# Nanobody mutations at a glutathione S-transferase surface

## The target and its site

The target is a bacterial glutathione S-transferase. The site lies in the N-terminal part of the chain, where strands, a helical segment and a loop meet, and the binder is a 117-residue nanobody.

Target sequence: MKLKFIYGDIPFWRAEVGRLALYFGNIDFEDIRITRDEFSYLKEHGKLLDGTSIPFHQIPCLIVDDVSIAQTGAIARFCGKLSGLYPENDSLEAAKIDQFIDFVTDLNVLFSGTNNISDQTQKISARKELVEGALKRKLAMLENCLSENLTWAVSRKISIADIAIWRLIGWFTAGVIDGFPKDMIASLPKLRRLCVAVDKHEKIQSWIQKTYPANYPRGNY

Starting nanobody: QVQLQESGGGLVEAGGSLRLSCLGSGLTFPLRVTGWFRQAPGKEREFVASIWSRSGSTNYADSVKGRFTISRDNAKNTVYLQMSSLKPEDTAVYYCAGVVEDRGIVWGQGTQVTVSS

Here is the predicted structure of the unmutated complex.
Amino acid sequence: MKLKFIYGDIPFWRAEVGRLALYFGNIDFEDIRITRDEFSYLKEHGKLLDGTSIPFHQIPCLIVDDVSIAQTGAIARFCGKLSGLYPENDSLEAAKIDQFIDFVTDLNVLFSGTNNISDQTQKISARKELVEGALKRKLAMLENCLSENLTWAVSRKISIADIAIWRLIGWFTAGVIDGFPKDMIASLPKLRRLCVAVDKHEKIQSWIQKTYPANYPRGNY
Amino acid sequence: QVQLQESGGGLVEAGGSLRLSCLGSGLTFPLRVTGWFRQAPGKEREFVASIWSRSGSTNYADSVKGRFTISRDNAKNTVYLQMSSLKPEDTAVYYCAGVVEDRGIVWGQGTQVTVSS
């Protein structure tokens, strides 16, 4: 089975959960990081320059032999099954993981709604309102779903749910989004503990050391 | 400055053969992937064939499968398109394009292929 993972050269963004899932399982894949020109071509034509079709004209995309799979949640679940970060035979555990993956996607969509605001002042204001309003409420809901007694979100073992939460929160708290304070999860101790546990994991640290630029902004937990 | 230059186009009778060449110059690194595209008058540019430099993996548009063969000579920085069993419908300007890792997509200027009936 040949795996090609198609995305940009951007740490902490939407491909990271799938890339890390494969890395956790020591699964070989081609980590293909396309240029802005290639992305523009793909958006217009639905294909890479080599003729490979890309579903929905979107990245990330995982190519399994010659089959293209899009959508970050689908990719994460496929990669998680290969690496043991998503259960093969426990539908209730899978559903518990799925609810976090889907919730993380909802938060991404909530944030992405601010990207289309062209005026920079209005964009920052909308993001500040988001942090103090809808996003604050949803992060509190996420906090309430986390266990007092488990390190990980779902079970005694790390899963793609944990990586997805860490990726999103790390990005929100890194100081790279105008209007998002680095301390925005200071009052959410279970969420902070989860993010610290993922961040300190041996595989996570190794991946960051190998693939992130020096001094790349990371999450504040 | 990276440039791609096509050559080998011309006039050929239906059923005939041509070999197009795409010469790369100014390359610091090999092209990650090179493709051939074509554009007939009044039509959109369409994919014809591609080759990856490292693996040699190839892909073809359905309309040319079995008739066209893409190949490369890395020592000469050249990618070839061997066209056989040519049809009037293959008449177009043929472009090569490649991905330069630190620049993006580079397009050649094109070479005319005309297939007479």
């Amino acid at each position: 089975m040949k795996l090609k993972f198609i995305y940009g050269d951007i740490p902490f963004w939407r491909a990271e959960v799938g890339r890390l899932a494969l890395y956790f399982g020591n699964i070989d894949f081609e980590d293909i990081r396309i240029t802005r020109d290639e992305f523009s071509y793909l958006k217009e034509h639905g294909k890479l320059l080599d003729g490979t079709s890309i579903p929905f004209h979107q990245i990330p995309c995982l190519i399994v032999d010659d089959v293209s799979i899009a959508q970050t949640g689908a990719i994460a679940r496929f990669c998680g099954k290969l690496s043991g970060l998503y259960p093969e035979n426990d539908s209730l555990e899978a559903a518990k993981i799925d609810q976090f993956i889907d919730f993380v996607t909802d938060l991404n969509v909530l944030f992405s709604g601010t990207n289309n605001i062209s005026d920079q002042t209005q964009k920052i204001s909308a993001r500040k309102e988001l942090v103090e309003g809808a996003l604050k409420r949803k992060l509190a809901m996420l906090e309430n779903c986390l266990s007092e007694n488990l390190t990980w979100a779902v079970s005694r073992k790390i899963s793609i749910a944990d990586i997805a939460i860490w990726r999103l929160i790390g990005w929100f708290t890194a100081g790279v989004i105008d209007g998002f304070p680095k301390d925005m999860i200071a009052s959410l101790p279970k969420l902070r503990r989860l993010c610290v546990a993922v961040d300190k994991h041996e595989k996570i640290q190794s991946w960051i050391q190998k693939t992130y630029p020096a001094n790349y902004p990371r999450g504040n937990y | 400055q990276v440039q791609l230059q096509e050559s080998g186009g011309g006039l050929v009778e239906a059923g005939g053969s041509l070999r197009l060449s795409c010469l790369g110059s100014g390359l610091t690194f090999p092209l990650r992937v090179t493709g051939w595209f074509r554009q007939a008058p009044g039509k959109e540019r369409e994919f014809v064939a591609s080759i990856w430099s490292r693996s040699g993996s190839t892909n073809y548009a359905d309309s040319v499968k079995g008739r066209f063969t893409i190949s490369r000579d890395n020592a000469k920085n050249t990618v070839y398109l061997q066209m056989s069993s040519l049809k009037p419908e293959d008449t177009a300007v043929y472009y090569c394009a490649g991905v330069v890792e630190d620049r993006g997509i580079v397009w050649g200027q094109g070479t005319q292929v005309t297939v007479s009936s």

All structures and binding outcomes here come from computation, not experiment. Residues are numbered sequentially along each chain, not by an antibody scheme.

In the starting model, the target's loop residue Asp50 is surrounded by the binder's Val33, Phe47, Ser50, Trp52 and Asn59. Next to it, target Leu49 packs against the binder's framework Phe37 and CDR3 residues Ala97, Val99 and Ile105. CDR1 and CDR3 also reach the target helix that carries Asp37, Glu38 and Tyr41.

Mutations are always in the binder. Each variant is built on, and compared with, the best design so far, called the baseline.

## Around target Glu38 and the Asp50 loop

Variant 1 combines Arg32 to Pro in CDR1 with Asn59 to His in CDR2. Arg32 forms a salt bridge with target Glu38, and Asn59 hydrogen-bonds to the backbone of target Asp50. Per the model, the pair probably lowers affinity, and the baseline stays. No reliable pose emerges. Proline cannot form the salt bridge and histidine may not reproduce the hydrogen bond, so either could be responsible.

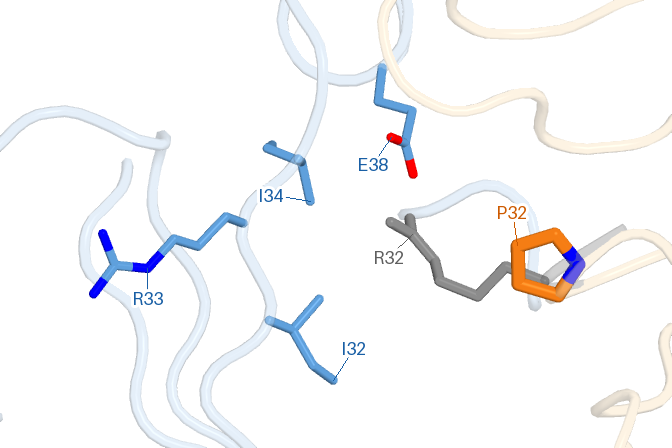
Arg32 to Pro, laid onto the baseline pose near target Ile32, Arg33, Ile34 and Glu38, with the old side chain gray, the new one orange and target residues blue. Each close-up shows one of several predicted models, with close polar atoms joined by dashes; some don't hold up in repeat predictions, and the text doesn't count them.

Variant 2 makes two CDR2 mutations, Trp52 to Tyr and Arg54 to Lys. Trp52 packs against target Ile32 and Asp50 and hydrogen-bonds to the latter, while Arg54 has no consistent contact. The predicted grip is tighter than before, and both mutations enter the baseline. Tyr52 keeps the same contacts, as suits another aromatic hydrogen-bond donor. Lys54 stays unengaged, and binder Val99 loses its packing on target Leu49. These contacts do not explain the gain.

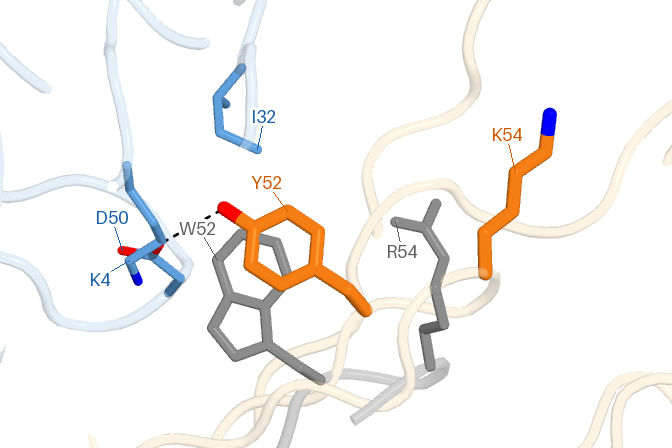
Trp52 to Tyr and Arg54 to Lys, with target Lys4, Ile32 and Asp50.

Variant 3 changes Arg32, the partner of target Glu38, to Lys, and Gly35, which grazes target Leu49, to Gln. Predicted binding deteriorates sharply, and the pair is dropped. The model cannot place the binder with confidence. Lysine keeps the charge but may lack arginine's reach, and glutamine may need room that is unavailable beside Leu49.

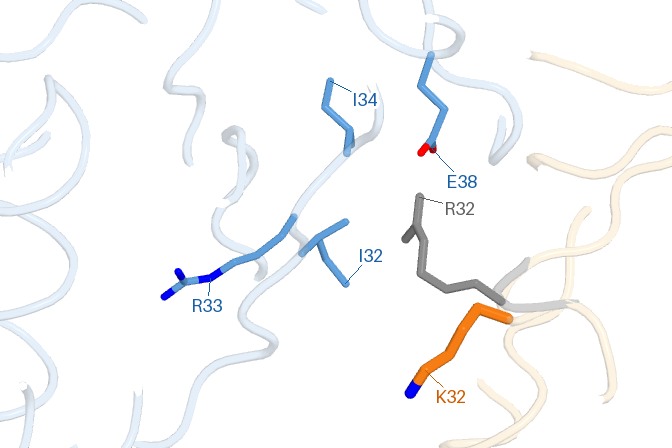
Arg32 to Lys, laid onto the baseline pose near target Ile32, Arg33, Ile34 and Glu38.

Variant 4 pairs Val33 to Leu with Tyr52 to Gln. Val33 only brushes target Asp50, whereas Tyr52 packs on target Ile32 and Asp50 and supplies a hydrogen bond. Relative to the baseline, the pair is likely very detrimental to binding and is not kept. The pose becomes uncertain. Glutamine can donate a hydrogen bond but lacks a flat packing face, and the larger leucine could crowd Asp50.

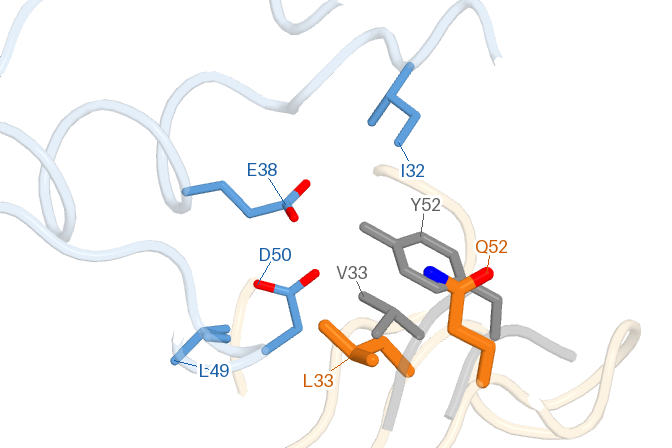
Tyr52 to Gln and Val33 to Leu, with target Ile32, Glu38, Leu49 and Asp50.

Variant 5 mutates Tyr52 to Lys and Asn59 to Lys, replacing two residues that hydrogen-bond to target Asp50. The model suggests a large drop in affinity, so the baseline stands. No dependable complex is found. Although positive charge might seem to suit an aspartate, flexible lysines probably substitute poorly for a ring and a well-placed amide.

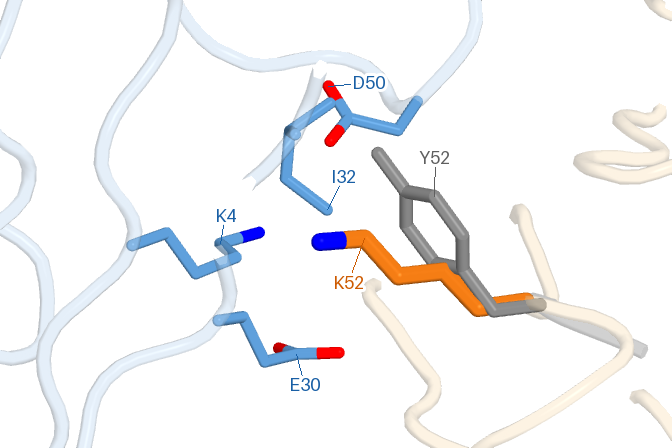
Tyr52 to Lys, laid onto the baseline pose near target Lys4, Glu30, Ile32 and Asp50.

Variant 6 changes Ser57, which has no regular partner, to Asn, and Asn59, bonded to the target's Asp50 backbone, to Tyr. Its computed grip is far looser, and it is discarded. The binder's placement is unresolved. Tyrosine may be too long to make the backbone hydrogen bond, though Asn57 could also contribute.

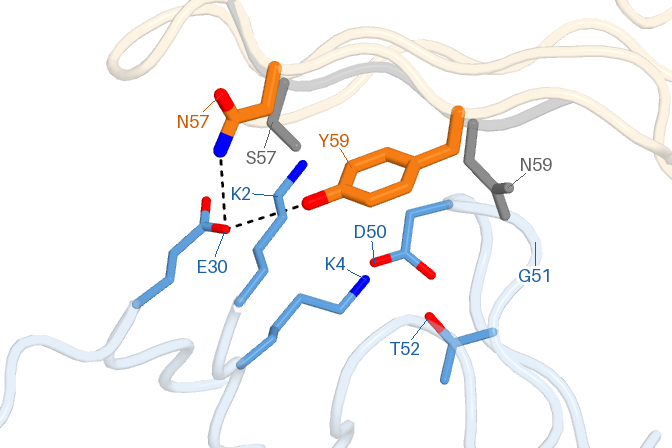
Asn59 to Tyr and Ser57 to Asn, with target Lys2, Lys4, Glu30, Asp50, Gly51 and Thr52.

## CDR2 and the helix-facing side of CDR3

Variant 7 combines Ser57 to Asp, at the same unengaged position, with Val99 to Tyr, where valine packs on target Glu38. Modelled binding falls steeply, leaving the baseline unchanged. There is no trustworthy pose to inspect. Tyrosine may overfill the space against the helix, and aspartate adds negative charge near an already acidic site.

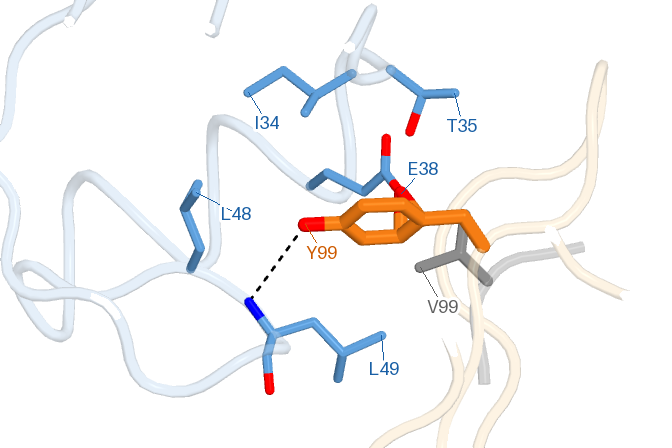
Val99 to Tyr, with target Ile34, Thr35, Glu38, Leu48 and Leu49.

Variant 8 returns Tyr52, which lies against target Ile32 and Asp50, to Trp and mutates Arg103, in marginal contact with target Asp37, to Glu. The combination is likely to be much worse for binding than the baseline and is set aside. The model settles on no convincing arrangement. Because the starting design accommodates Trp52, suspicion falls mainly on Glu103, which could repel Asp37.

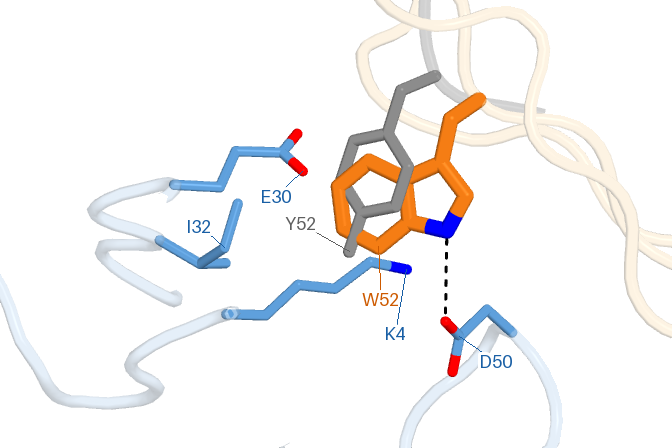
Tyr52 to Trp, with target Lys4, Glu30, Ile32 and Asp50.

Variant 9 makes Ser57 to Asn and Ile105 to Val. Ser57 has no steady contact, but Ile105 packs on target Asp37, Glu38, Tyr41 and Leu49. Per the model, affinity probably drops greatly, and neither mutation is retained. The docking is uncertain. Removing one carbon may loosen the packing between helix and loop, but Asn57 also appears in variant 6 and cannot be cleared.

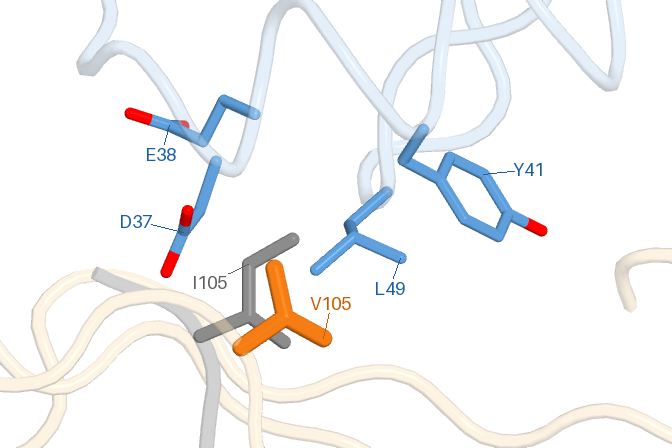
Ile105 to Val, with target Asp37, Glu38, Tyr41 and Leu49.

Variant 10 introduces Tyr52 to Asn and Ser55 to Asn. Tyr52 contacts target Ile32 and Asp50, and Ser55 just reaches target Glu30. The predicted grip is much weaker, so the baseline remains. No pose is well supported. A short amide probably cannot cover the surface that the ring does, while the role of Asn55 is unknown.

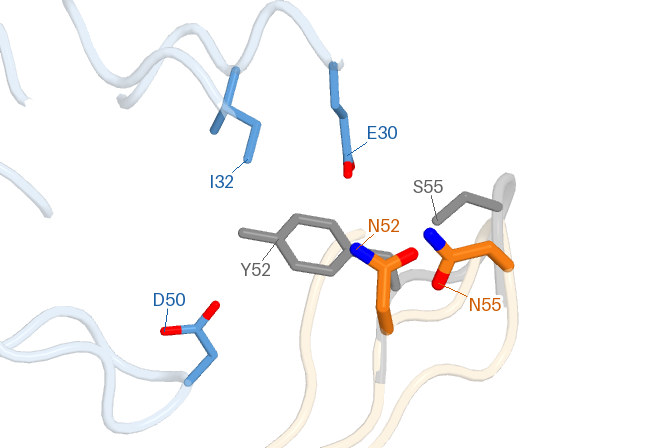
Tyr52 to Asn and Ser55 to Asn, with target Glu30, Ile32 and Asp50.

## The CDR2 tip and its neighbours

Variant 11 mutates Ser55, at the fringe of target Glu30, to Thr, and the unengaged Ser57 to Trp. Predicted binding improves, and this variant becomes the baseline. Thr55 now packs on Glu30, and Trp57 lies across the target's strand residues Lys2, Lys4 and Glu30. Binder Lys54 packs on Glu30 and forms a salt bridge with it, Tyr52 reaches target Lys4, and Val33 packs on target Asp50. The broad indole plausibly suits the aliphatic stems of these charged side chains, although its effect cannot be separated from that of Thr55.

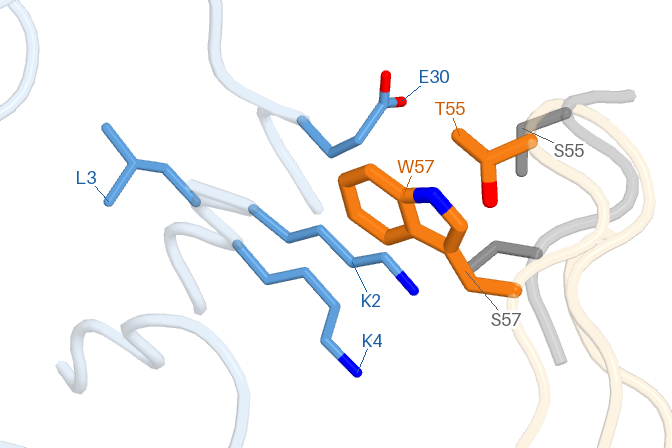
Ser57 to Trp and Ser55 to Thr, with target Lys2, Leu3, Lys4 and Glu30.

Variant 12 pairs Asn59 to His with Arg103 to Asn. Asn59 bonds to the backbone of target Asp50, and Arg103 skims target Asp37. Against the new baseline, the pair is likely to harm binding severely and is rejected. The model offers no secure pose. Every variant lacking Asn59 has fared poorly, suggesting that its hydrogen bond matters, but each carries a second mutation.

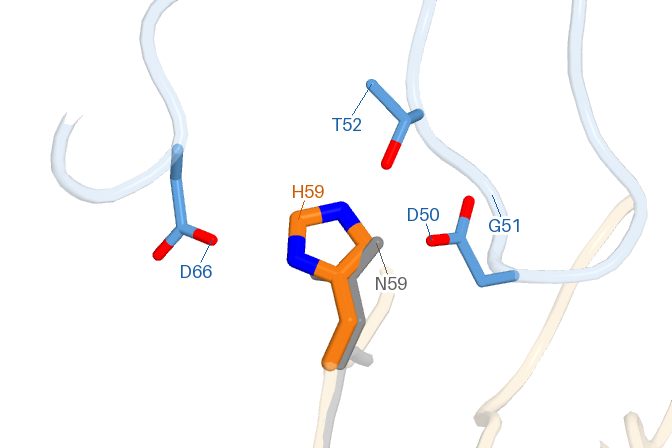
Asn59 to His, with target Asp50, Gly51, Thr52 and Asp66.

Variant 13 makes Tyr52 to Trp and Trp57 to Glu. Tyr52 contacts target Lys4, Ile32 and Asp50, and Trp57 covers target Lys2, Lys4 and Glu30. The model points to lower affinity, and the baseline is kept. Trp52 holds Ile32 and Asp50 but not Lys4. Glu57 forms salt bridges with both target lysines, yet sits near the like charges of target Glu30 and Asp66. Binder Lys54 and Thr55 lose Glu30, while Val99 regains target Leu49. Repulsion and lost packing appear to outweigh the new ion pairs.

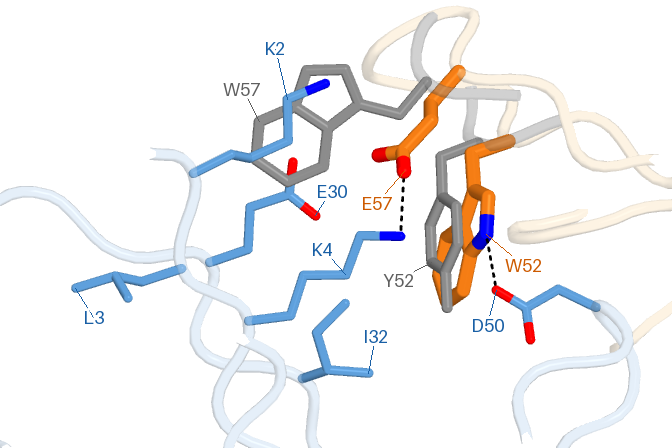
Tyr52 to Trp and Trp57 to Glu, with target Lys2, Leu3, Lys4, Glu30, Ile32 and Asp50.

Variant 14 changes Lys54, salt-bridged to target Glu30, to Asp, and Trp57, packed on the target strands, back to Ser. The expected grip is far looser, and the variant is not adopted. Neither new residue holds a contact, Tyr52 loses target Lys4, and Thr55 loses Glu30. Serine probably leaves the strand surface uncovered, while aspartate replaces attraction to Glu30 with possible repulsion.

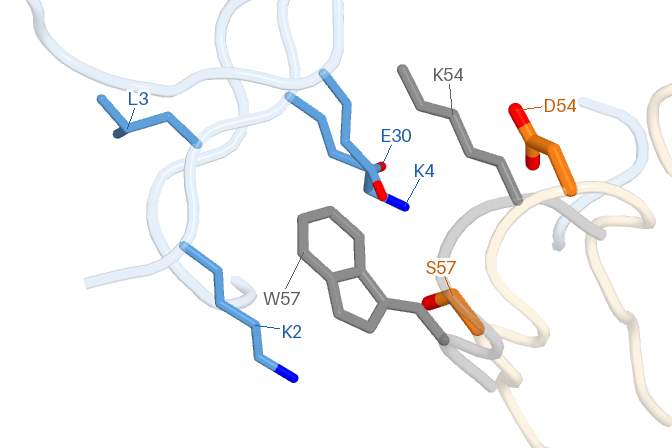
Trp57 to Ser and Lys54 to Asp, with target Lys2, Leu3, Lys4 and Glu30.

## CDR3 and the other binding loops

Variant 15 makes Val100 to Gln and Glu101 to Ser. Val100 grazes target Thr35, and Glu101 has no stable partner. Computed binding improves, and both mutations are carried forward. Each new residue makes only glancing contact with Thr35, which does little to explain the gain. Removing a negative charge near the acidic helix may help.

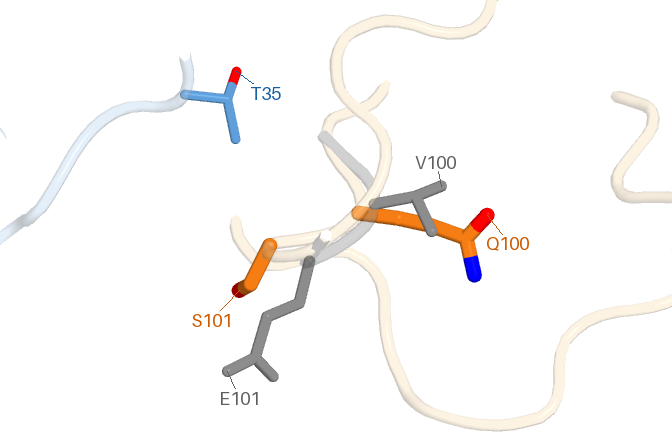
Val100 to Gln and Glu101 to Ser, with target Thr35.

Variant 16 combines Trp57 to Ile with Ile105 to Tyr. Trp57 covers target Lys2, Lys4 and Glu30. Ile105 packs on target Asp37, Glu38, Tyr41 and Leu49, and in this baseline also shares a backbone hydrogen bond with Asp37. The pair is likely to be strongly unfavorable for binding, and the baseline holds. No credible pose results. Isoleucine offers less surface than the indole, and tyrosine may be too bulky between helix and loop.

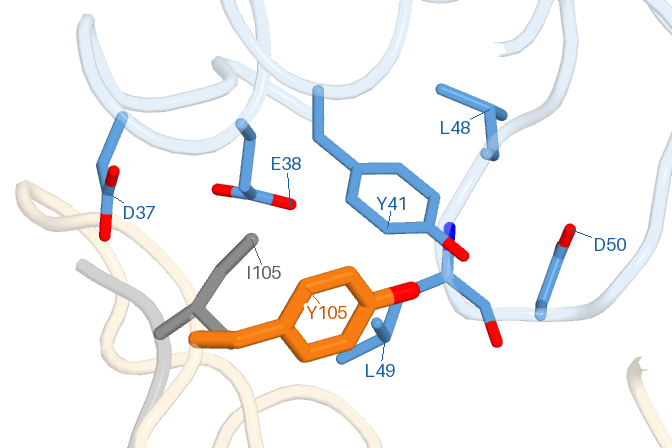
Ile105 to Tyr, laid onto the baseline pose near target Asp37, Glu38, Tyr41, Leu48, Leu49 and Asp50.

Variant 17 mutates Phe29, a CDR1 residue without lasting target contact, to Val, and Gln100, at the edge of target Thr35, to Ala. Per the model, this probably boosts affinity, and both mutations join the baseline. Val29 remains unengaged, Ala100 still only brushes Thr35, and binder Trp107 loses packing on target Leu49. The contacts give no reason for the improvement, which could involve loop shape.

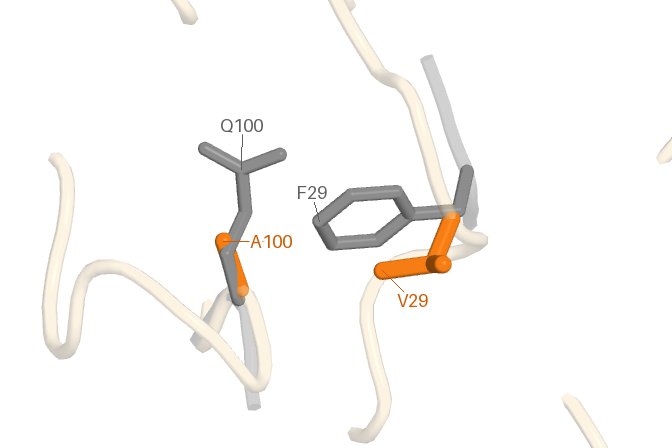
Gln100 to Ala and Phe29 to Val, with no target residue close enough to be drawn.

Variant 18 makes Tyr52 to Asp and Gly98 to Ser. Tyr52 packs on target Lys4, Ile32 and Asp50 and hydrogen-bonds to Asp50, while Gly98 lightly touches target Leu49. The modelled grip is far looser, and the pair is dropped. The binder has no well-defined placement. Aspartate removes the ring and may repel Asp50, and serine could crowd Leu49.

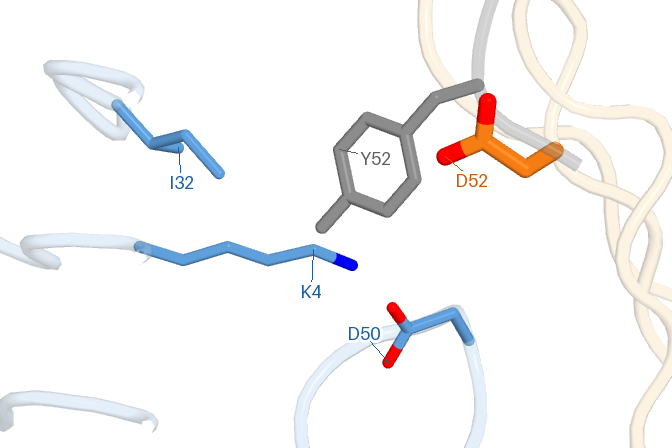
Tyr52 to Asp, with target Lys4, Ile32 and Asp50.

## The interface as a whole

Variant 17 is the best design overall, with a confidently modelled interface and far better predicted binding than the start. It carries Phe29 to Val, Trp52 to Tyr, Arg54 to Lys, Ser55 to Thr, Ser57 to Trp, Val100 to Ala and Glu101 to Ser.

Final nanobody: QVQLQESGGGLVEAGGSLRLSCLGSGLTVPLRVTGWFRQAPGKEREFVASIYSKTGWTNYADSVKGRFTISRDNAKNTVYLQMSSLKPEDTAVYYCAGVASDRGIVWGQGTQVTVSS

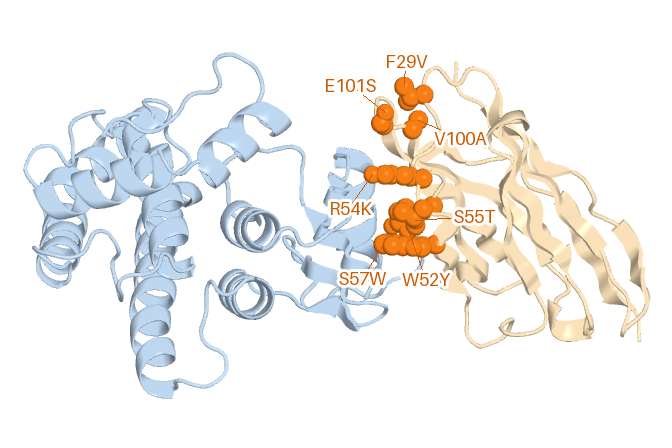
The final complex, with the target pale blue, the binder pale orange and side chains that differ from the start shown as orange spheres.

Because every variant carries two mutations, preferences at single positions are inferences. Around target Asp50, the predictions favor an aromatic hydrogen-bond donor at binder position 52, preferably Tyr, with Ser50 and Asn59 bonding to the target backbone and Val33 and Phe47 packing alongside. On the target strands, they favor a broad Trp57 over Lys2, Lys4 and Glu30, with Thr55 and a positive Lys54 against Glu30. Toward the helix and Leu49, they favor Arg32 paired with target Glu38, compact aliphatic residues at 97 and 99, Ile105 and framework Phe37, with small neutral residues at the peripheral positions 100 and 101.

The predictions argue against non-aromatic residues at 52, replacing Arg32 or Asn59, resizing Val99 or Ile105, and adding side chains at Gly35 or Gly98. They also disfavor acidic residues at 52, 54, 57 and 103, near the target's own carboxylates, even where a salt bridge is available.